Our target was an ACT domain-containing protein from Digenea: MRRVVIQCRKDEDIPILMEIINSFNALLIRPDTPERFDMIHVEISEESETTLTDFRTELEDRIPDIAVKIF

We started from this antibody Fv: VH: QVQLVQSGAEVKKPGASVKVSCKASGYTFTVYSMNWMRQAPGQGLEWMGWIFGTRGRTTYADKFQGRVTFTLDTSISTAYMELSRLRSDDTAVYYCARAAIYNWILVVAYWGQGTLVTVSS VL: DVVMTQSPLSLPVTLGQPASISCRSSQSVVVLLGFTVLHWYLQKPGQSPQLLIYLVSNRASGVPDRFSGSGSGTDFTLKISRVEAEDVGVYYCMQYLGGRGTFGQGTKLEIK

The predicted pose of the binder on its target:
């Protein structure tokens, strides 16, 4: 499992963000507290060598101002 | 307002394939996944899987893996479900349904009107 | 797959009386954030299913407050405080853990 930290800057992008997270079977591990989700932690299994690259690419293609850091 | 309008009823013979369409309106089509369910006459609901995104990422329920294919045509906001090698026990009403987000959780919320597929000799 | 088991499967009820429907999952349906991905749908005669309760206990828009949901872990309950004629139909629980759904068998509520 690899941890990915995501910063989503617009509320309107939350639905697409959650659908992308779900489509990669990623686990949402940290909610927003005490304010909105502006730093989102997910865990993702590397099902293939390209899984993390595909995940980052999908996020960046669909959400142009997204910030993504893989650990 | 979200609307999902499905194609009309179909009658098929065993061994054939069927392709059911689901035309979406009232939202940005590629933002939300499209789920497929079915319901045999007098029976309960079965979840078949979903399709998402412009690349058409899919998940299929184990029971249907290898027989079902979901596709999208984003130019006309339409999702498709194709079921192959039909058997008489595939006779059912097939539903498309869109997810919604509640408290950061995907919930199946908006349903099409259903499409009856009858498989008989 | 998570198996959802409903009881009873048939529920005849006198108008104005309470009704209770049970749903049990074969495993926990709680995600890491503590949300329980357990929902209830009503399918009225001749209609598509409609969302009734989401995330155990939240009523969908337009659902009367005589409907309530509760439960935790693997055991969940839908209650109708006073059954009305319009409540007739088949009730389904559904889990959606990890984006993979399963339904209970359904409970047919009818007026006796």
């Amino acid at each position: 499992m690899r941890r990915v930290v995501i910063q989503c800057r617009k509320d309107e992008d939350i639905p697409i963000l959650m659908e992308i997270i779900n489509s990669f079977n990623a686990l949402l591990i940290r909610p927003d507290t005490p304010e909105r989700f502006d730093m989102i932690h997910v865990e993702i299994s590397e099902e293939s060598e390209t899984t993390l690259t595909d995940f980052r690419t999908e996020l960046e293609d669909r959400i142009p101002d997204i910030a993504v850091k893989i650990f | 307002q979200v609307q999902l309008v499905q194609s009309g009823a179909e009658v098929k013979k065993p061994g054939a394939s069927v392709k059911v369409s689901c035309k979406a309106s009232g939202y940005t089509f590629t933002v939300y996944s499209m789920n497929w369910m079915r319901q045999a006459p007098g029976q309960g609901l079965e979840w078949m899987g979903w399709i998402f995104g412009t690349r058409g990422r899919t998940t299929y329920a184990d029971k249907f893996q290898g027989r079902v294919t979901f596709t999208l045509d984003t130019s006309i906001s339409t999702a498709y479900m194709e079921l192959s090698r039909l058997r008489s026990d595939d006779t059912a009403v097939y539903y498309c349904a869109r997810a919604a987000i509640y408290n950061w959780i995907l919930v199946v919320a908006y349903w099409g009107q259903g499409t009856l597929v009858t498989v008989s000799s | 797959d998570v198996v959802m088991t409903q009881s009873p499967l048939s529920l005849p009820v006198t108008l104005g009386q309470p009704a209770s429907i049970s749903c049990r999952s074969s495993q926990s349906v709680v995600v890491l954030l503590g949300f329980t991905v357990l929902h209830w749908y009503l399918q009225k005669p001749g209609q598509s299913p409609q969302l009734l309760i989401y995330l155990v206990s939240n009523r969908a828009s337009g659902v009367p407050d005589r409907f309530s949901g509760s439960g935790s872990g693997t055991d969940f309950t839908l209650k109708i405080s006073r059954v009305e004629a319009e409540d007739v139909g088949v009730y389904y629980c559904m889990q959606y853990l990890g984006g993979r759904g399963t339904f209970g068998q359904g409970t047919k509520l009818e007026i006796k």

With each chain numbered sequentially, the site centred on the target helix running from I14 to F24. Heavy-chain loops covered its nonpolar side chains and hydrogen-bonded to its E19, while heavy-chain R55 formed salt bridges with target E58 and D61. The light chain met the target loop around L28. Every structure and binding effect here came from computation, and none was measured.

We began with heavy-chain F52G/L106Q, which produced weaker predicted binding. Heavy-chain F52 had rested on target I16, E19, I20 and S23, and heavy-chain L106 on target E19 and N22. The variant could not be placed reliably, so lost nonpolar packing was only a likely explanation. The start remained the parent sequence, the best design so far.

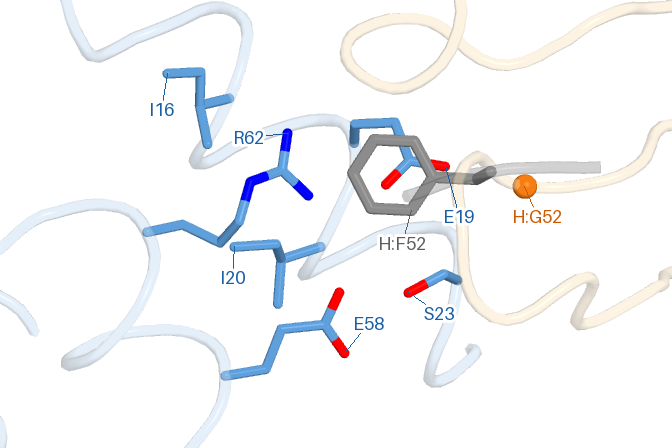
Heavy-chain F52G is shown near target I16, E19, I20 and S23, with the old side chain gray, the new orange and the target blue. Throughout, dashed lines are the polar contacts of just the one model drawn; the text follows the consensus of the predictions, so the two can differ.

What heavy-chain Y32A did to modelled binding was weaken it. The tyrosine had lain against target P15. No dependable pose emerged, but aromatic rings pair well with proline, and alanine probably left it uncovered.

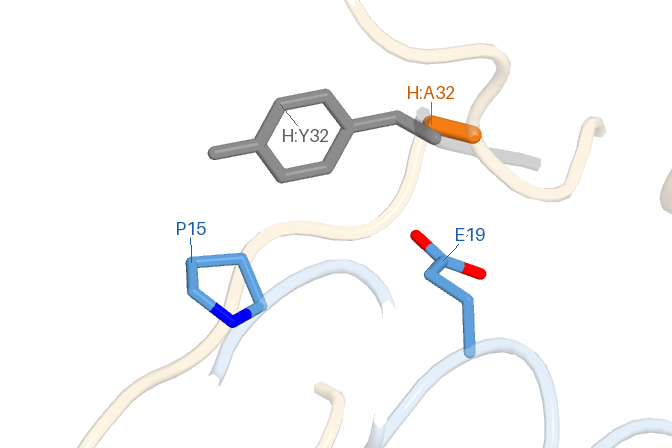
Heavy-chain Y32A is shown with target P15 and E19.

With heavy-chain Y32R/R57Q, the antibody was expected to bind worse. These swaps replaced the ring on target P15 and the long arginine lying along target S23 and F24. The new arrangement was uncertain, and either could have been responsible.

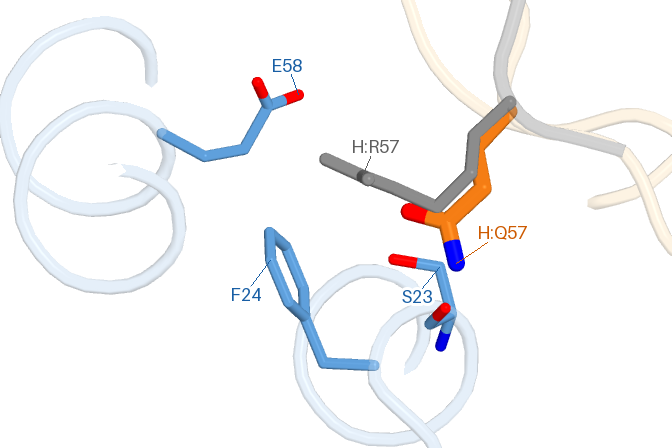
Heavy-chain R57Q is laid onto the parent pose beside target S23 and F24.

Heavy-chain A99N produced far tighter predicted binding. Alanine had only grazed target E19, whereas asparagine hydrogen-bonded to it, plausibly satisfying a carboxylate partly shielded from water. Heavy-chain L106 also gained contact with target M18, and the light-chain G99 backbone bonded to target N22. This variant became the parent sequence.

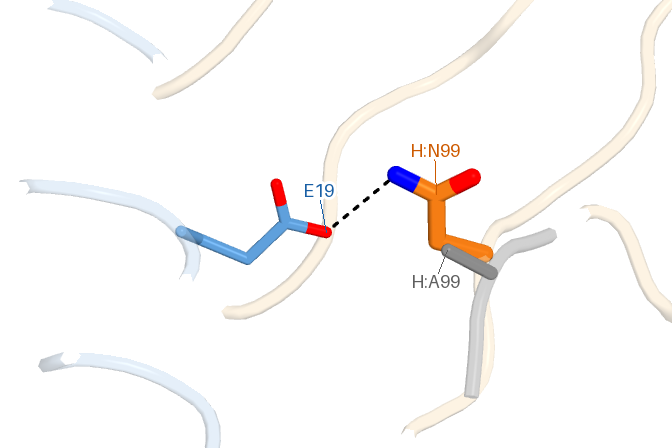
Heavy-chain A99N is shown with target E19.

Heavy-chain F52G/L106I sharply weakened computed binding. Glycine removed the ring from the target helix, while isoleucine moved the branch point of a side chain fitted against target M18, E19 and N22. With no trustworthy structure, their effects stayed entangled.

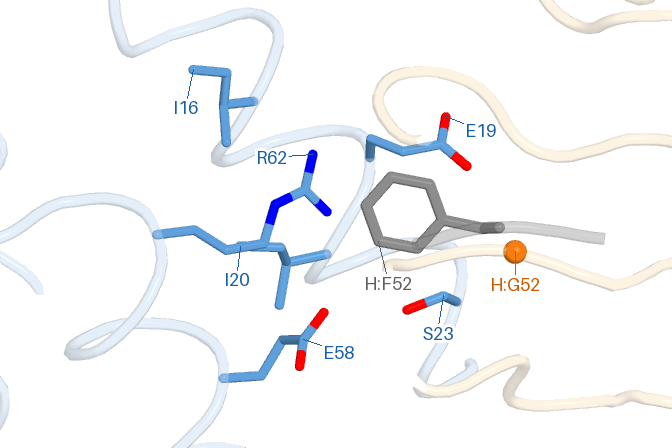
Heavy-chain F52G is shown with target I16, E19, I20 and S23.

With light-chain L33F, the antibody was expected to bind about equally well. Leucine had touched target L28 and P31, and phenylalanine extended that to target D32, T33 and P34. The broader footprint brought no evident benefit, so leucine stayed.

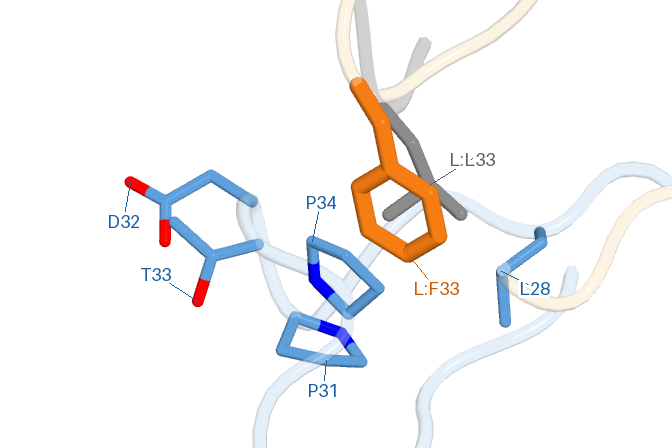
Light-chain L33F is shown with target L28 and P31 through P34.

What heavy-chain W104V/L106R produced was much weaker predicted binding. The tryptophan had spanned target M18, P31, P34, F37 and I40. Although the pose was unresolved, valine was presumably too small for that nonpolar patch, and arginine may have fitted poorly where leucine had met the helix.

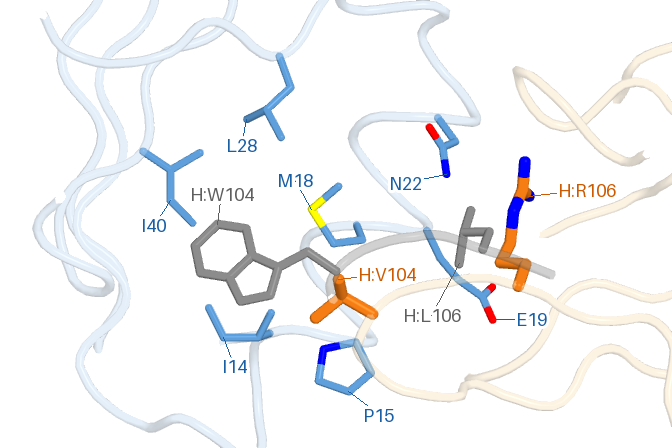
Heavy-chain W104V/L106R is shown with target M18, E19, N22 and I40.

Heavy-chain F52Y/R57K greatly weakened modelled binding, and the resulting geometry was unclear. Tyrosine added a hydroxyl to the ring beside target I16 and I20, while lysine replaced an arginine that had hydrogen-bonded to the target S23 backbone. Both swaps were conservative, which suggested an exacting fit for at least one position.

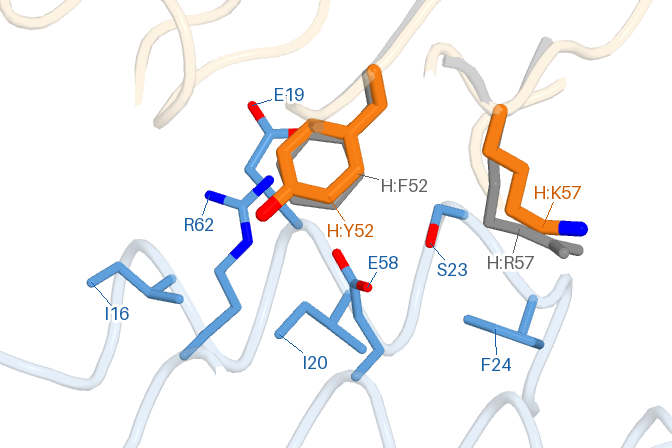
Heavy-chain F52Y/R57K is shown with target I16, I20, S23 and F24.

Given light-chain V31Y/G98R, the antibody was predicted to bind better. Valine had made no lasting contact, but tyrosine lay against target L27 and L28 and hydrogen-bonded to the latter's backbone. Glycine had only brushed target N22 and N25, but arginine bonded to the N25 backbone. The longer reach apparently outweighed contacts lost between heavy-chain L106 and target M18, and between light-chain L33 and target L28. Both swaps entered the parent sequence.

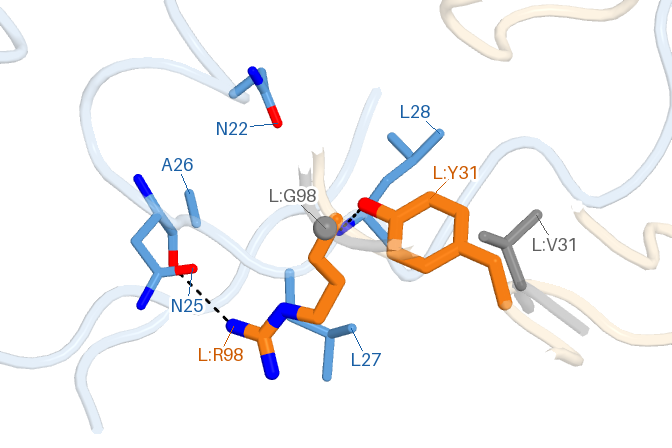
Light-chain V31Y/G98R is shown with target N22, N25, L27 and L28.

Heavy-chain S33F with light-chain G99K produced far weaker computed binding. The serine had bonded to target E19 through both side chain and backbone, and the glycine backbone to target N22. No pose was convincing, but bulky replacements could have crowded either polar contact.

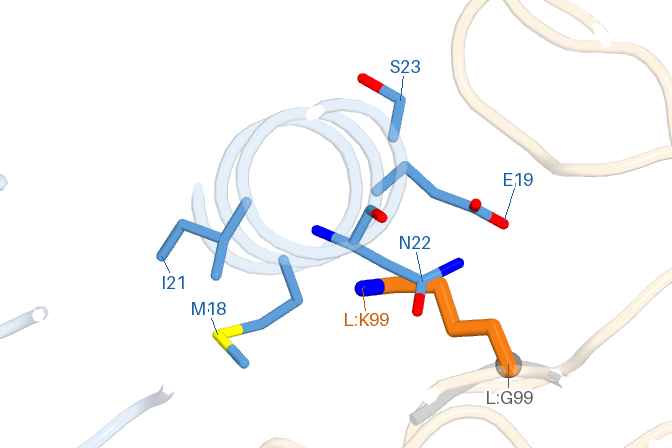
Light-chain G99K is laid onto the parent pose near target M18, E19 and N22.

What heavy-chain F52H/W104S did to predicted binding was weaken it severely. One original ring had covered target I16 and I20, the other target I14, M18, P31 and F37. Smaller, more polar residues probably suited these greasy surfaces poorly, though their positions could not be established.

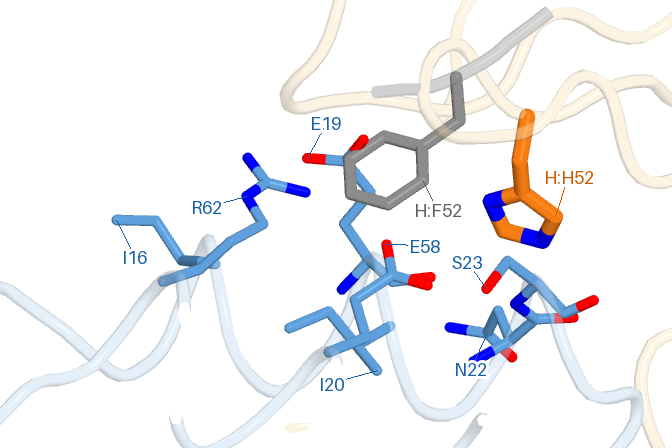
Heavy-chain F52H is shown with target I16, E19, I20 and S23.

With heavy-chain V31L/L106R, the antibody was expected to bind far worse. Valine had touched target I16, and leucine target E19 and N22, but the new contacts were undetermined. This second setback involving heavy-chain L106R cast suspicion on the arginine without isolating it.

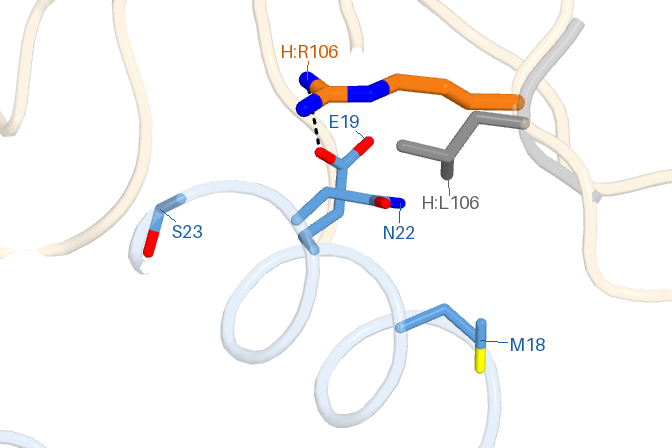
Heavy-chain L106R is shown with target M18, E19 and N22.

Heavy-chain I101L with light-chain L32N produced tighter modelled binding. Where isoleucine had met only target P15, leucine also reached I14 and M18. The asparagine traded target L28 and I29 for L27, while heavy-chain W104 and light-chain L33 both picked up target L28. Either rearrangement might have helped, and both swaps joined the parent sequence.

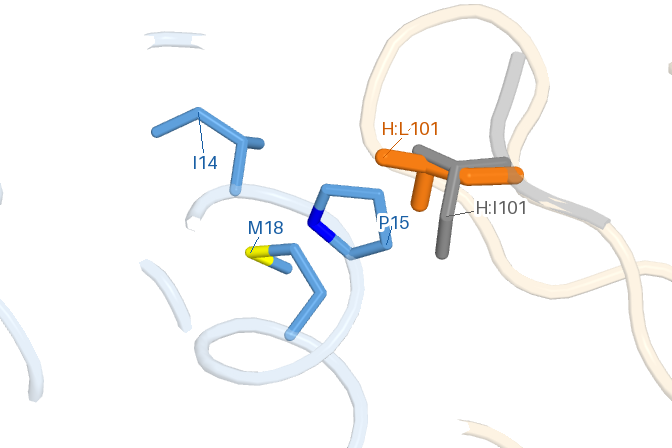
Heavy-chain I101L is shown with target I14, P15 and M18.

Heavy-chain L106F greatly weakened predicted binding. Phenylalanine kept the contacts with target E19 and N22 and added M18, and light-chain N32 gained a bond to the target L28 backbone. However, light-chain G99 lost its backbone bond to target N22. Perhaps the ring was too bulky for this junction between the antibody chains.

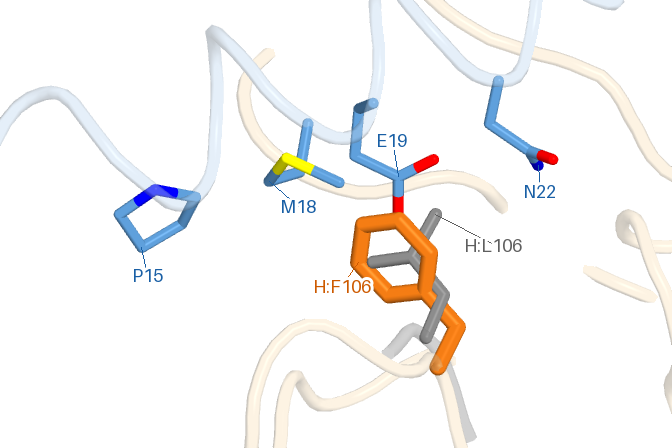
Heavy-chain L106F is shown with target M18, E19 and N22.

Given heavy-chain S33N and light-chain Y31V, the antibody was expected to bind much worse. Asparagine preserved the hydrogen bonds to target E19, but valine let go of target L27 and L28. Light-chain R98 also lost its bonds to target N25, and heavy-chain W104 its contact with target L28. That pointed toward a loosened hold on the target loop, although neither swap was tested alone.

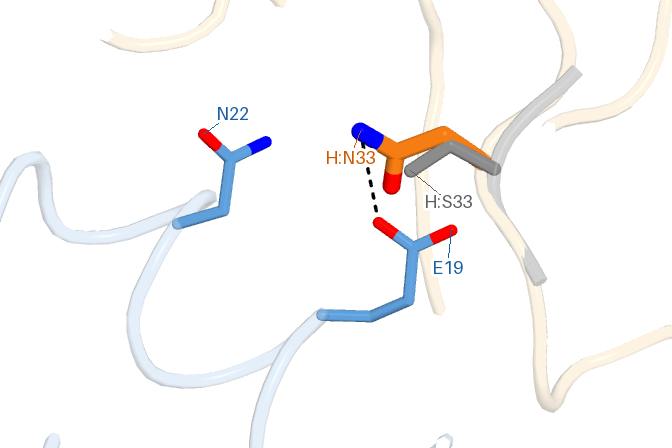
Heavy-chain S33N is shown with target E19 and N22.

What heavy-chain L101V produced was essentially unaltered computed binding. Valine kept target P15 and M18 but gave up I14, while heavy-chain L106 regained target M18. Reaching I14 from here therefore seemed dispensable. The parent sequence kept leucine.

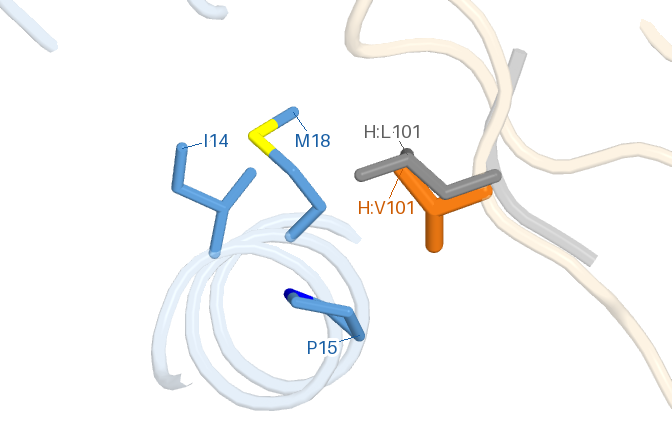
Heavy-chain L101V is shown with target I14, P15 and M18.

Heavy-chain F52H, on its own, sharply weakened modelled binding. Histidine retained target S23 but lost I16, E19 and I20. Hydrogen bonds from heavy-chain T30 to target R62 and from light-chain R98 to target N25 also disappeared. This patch appeared to need a nonpolar ring, consistent with every earlier variant that had replaced the phenylalanine.

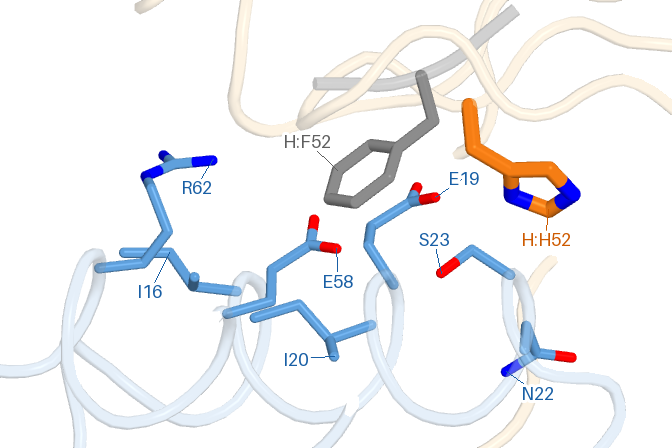
Heavy-chain F52H is shown with target I16, E19, I20, S23 and R62.

With light-chain Y31M, the antibody was predicted to bind about as well as before. Methionine still lay against target L28 but lacked the backbone hydrogen bond and the L27 contact. Reaching L28 may thus have mattered more than bonding to it. Tyrosine was retained.

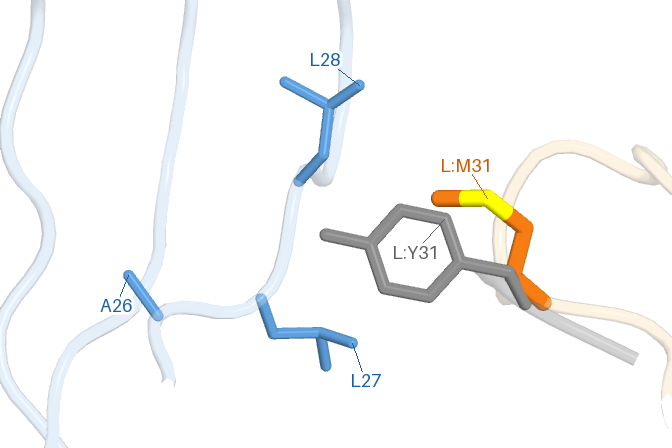
Light-chain Y31M is shown with target A26, L27 and L28.

The best design overall carried heavy-chain A99N/I101L and light-chain V31Y/L32N/G98R, and its predicted binding was far stronger than the start's. Its sequence was: VH: QVQLVQSGAEVKKPGASVKVSCKASGYTFTVYSMNWMRQAPGQGLEWMGWIFGTRGRTTYADKFQGRVTFTLDTSISTAYMELSRLRSDDTAVYYCARNALYNWILVVAYWGQGTLVTVSS VL: DVVMTQSPLSLPVTLGQPASISCRSSQSVVYNLGFTVLHWYLQKPGQSPQLLIYLVSNRASGVPDRFSGSGSGTDFTLKISRVEAEDVGVYYCMQYLRGRGTFGQGTKLEIK

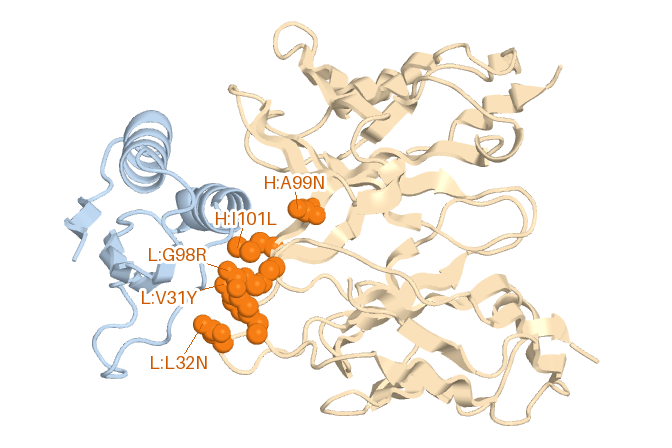
The final complex is shown with the target pale blue, the antibody pale orange and the changed side chains as orange spheres.

So what did this target want? Along its helix, the predictions favored nonpolar packing around a polar centre. Heavy-chain F52 covered target I16 and I20, heavy-chain Y32 covered target P15, and leucine or valine served at heavy-chain position 101. Heavy-chain W104 spanned the patch around target M18 and I40, though it was never changed alone. At the centre, target E19 was best served by compact hydrogen-bond donors, heavy-chain S33 and, most clearly, N99.

Along the target loop, the predictions favored reach: tyrosine or methionine at light-chain position 31 against target L28, together with light-chain R98 bonding to target N25. They argued against stripping the heavy-chain aromatics, making heavy-chain position 52 more polar, or crowding target N22 with bulk at heavy-chain position 106 and possibly light-chain position 99. Simply touching more of the target was not enough.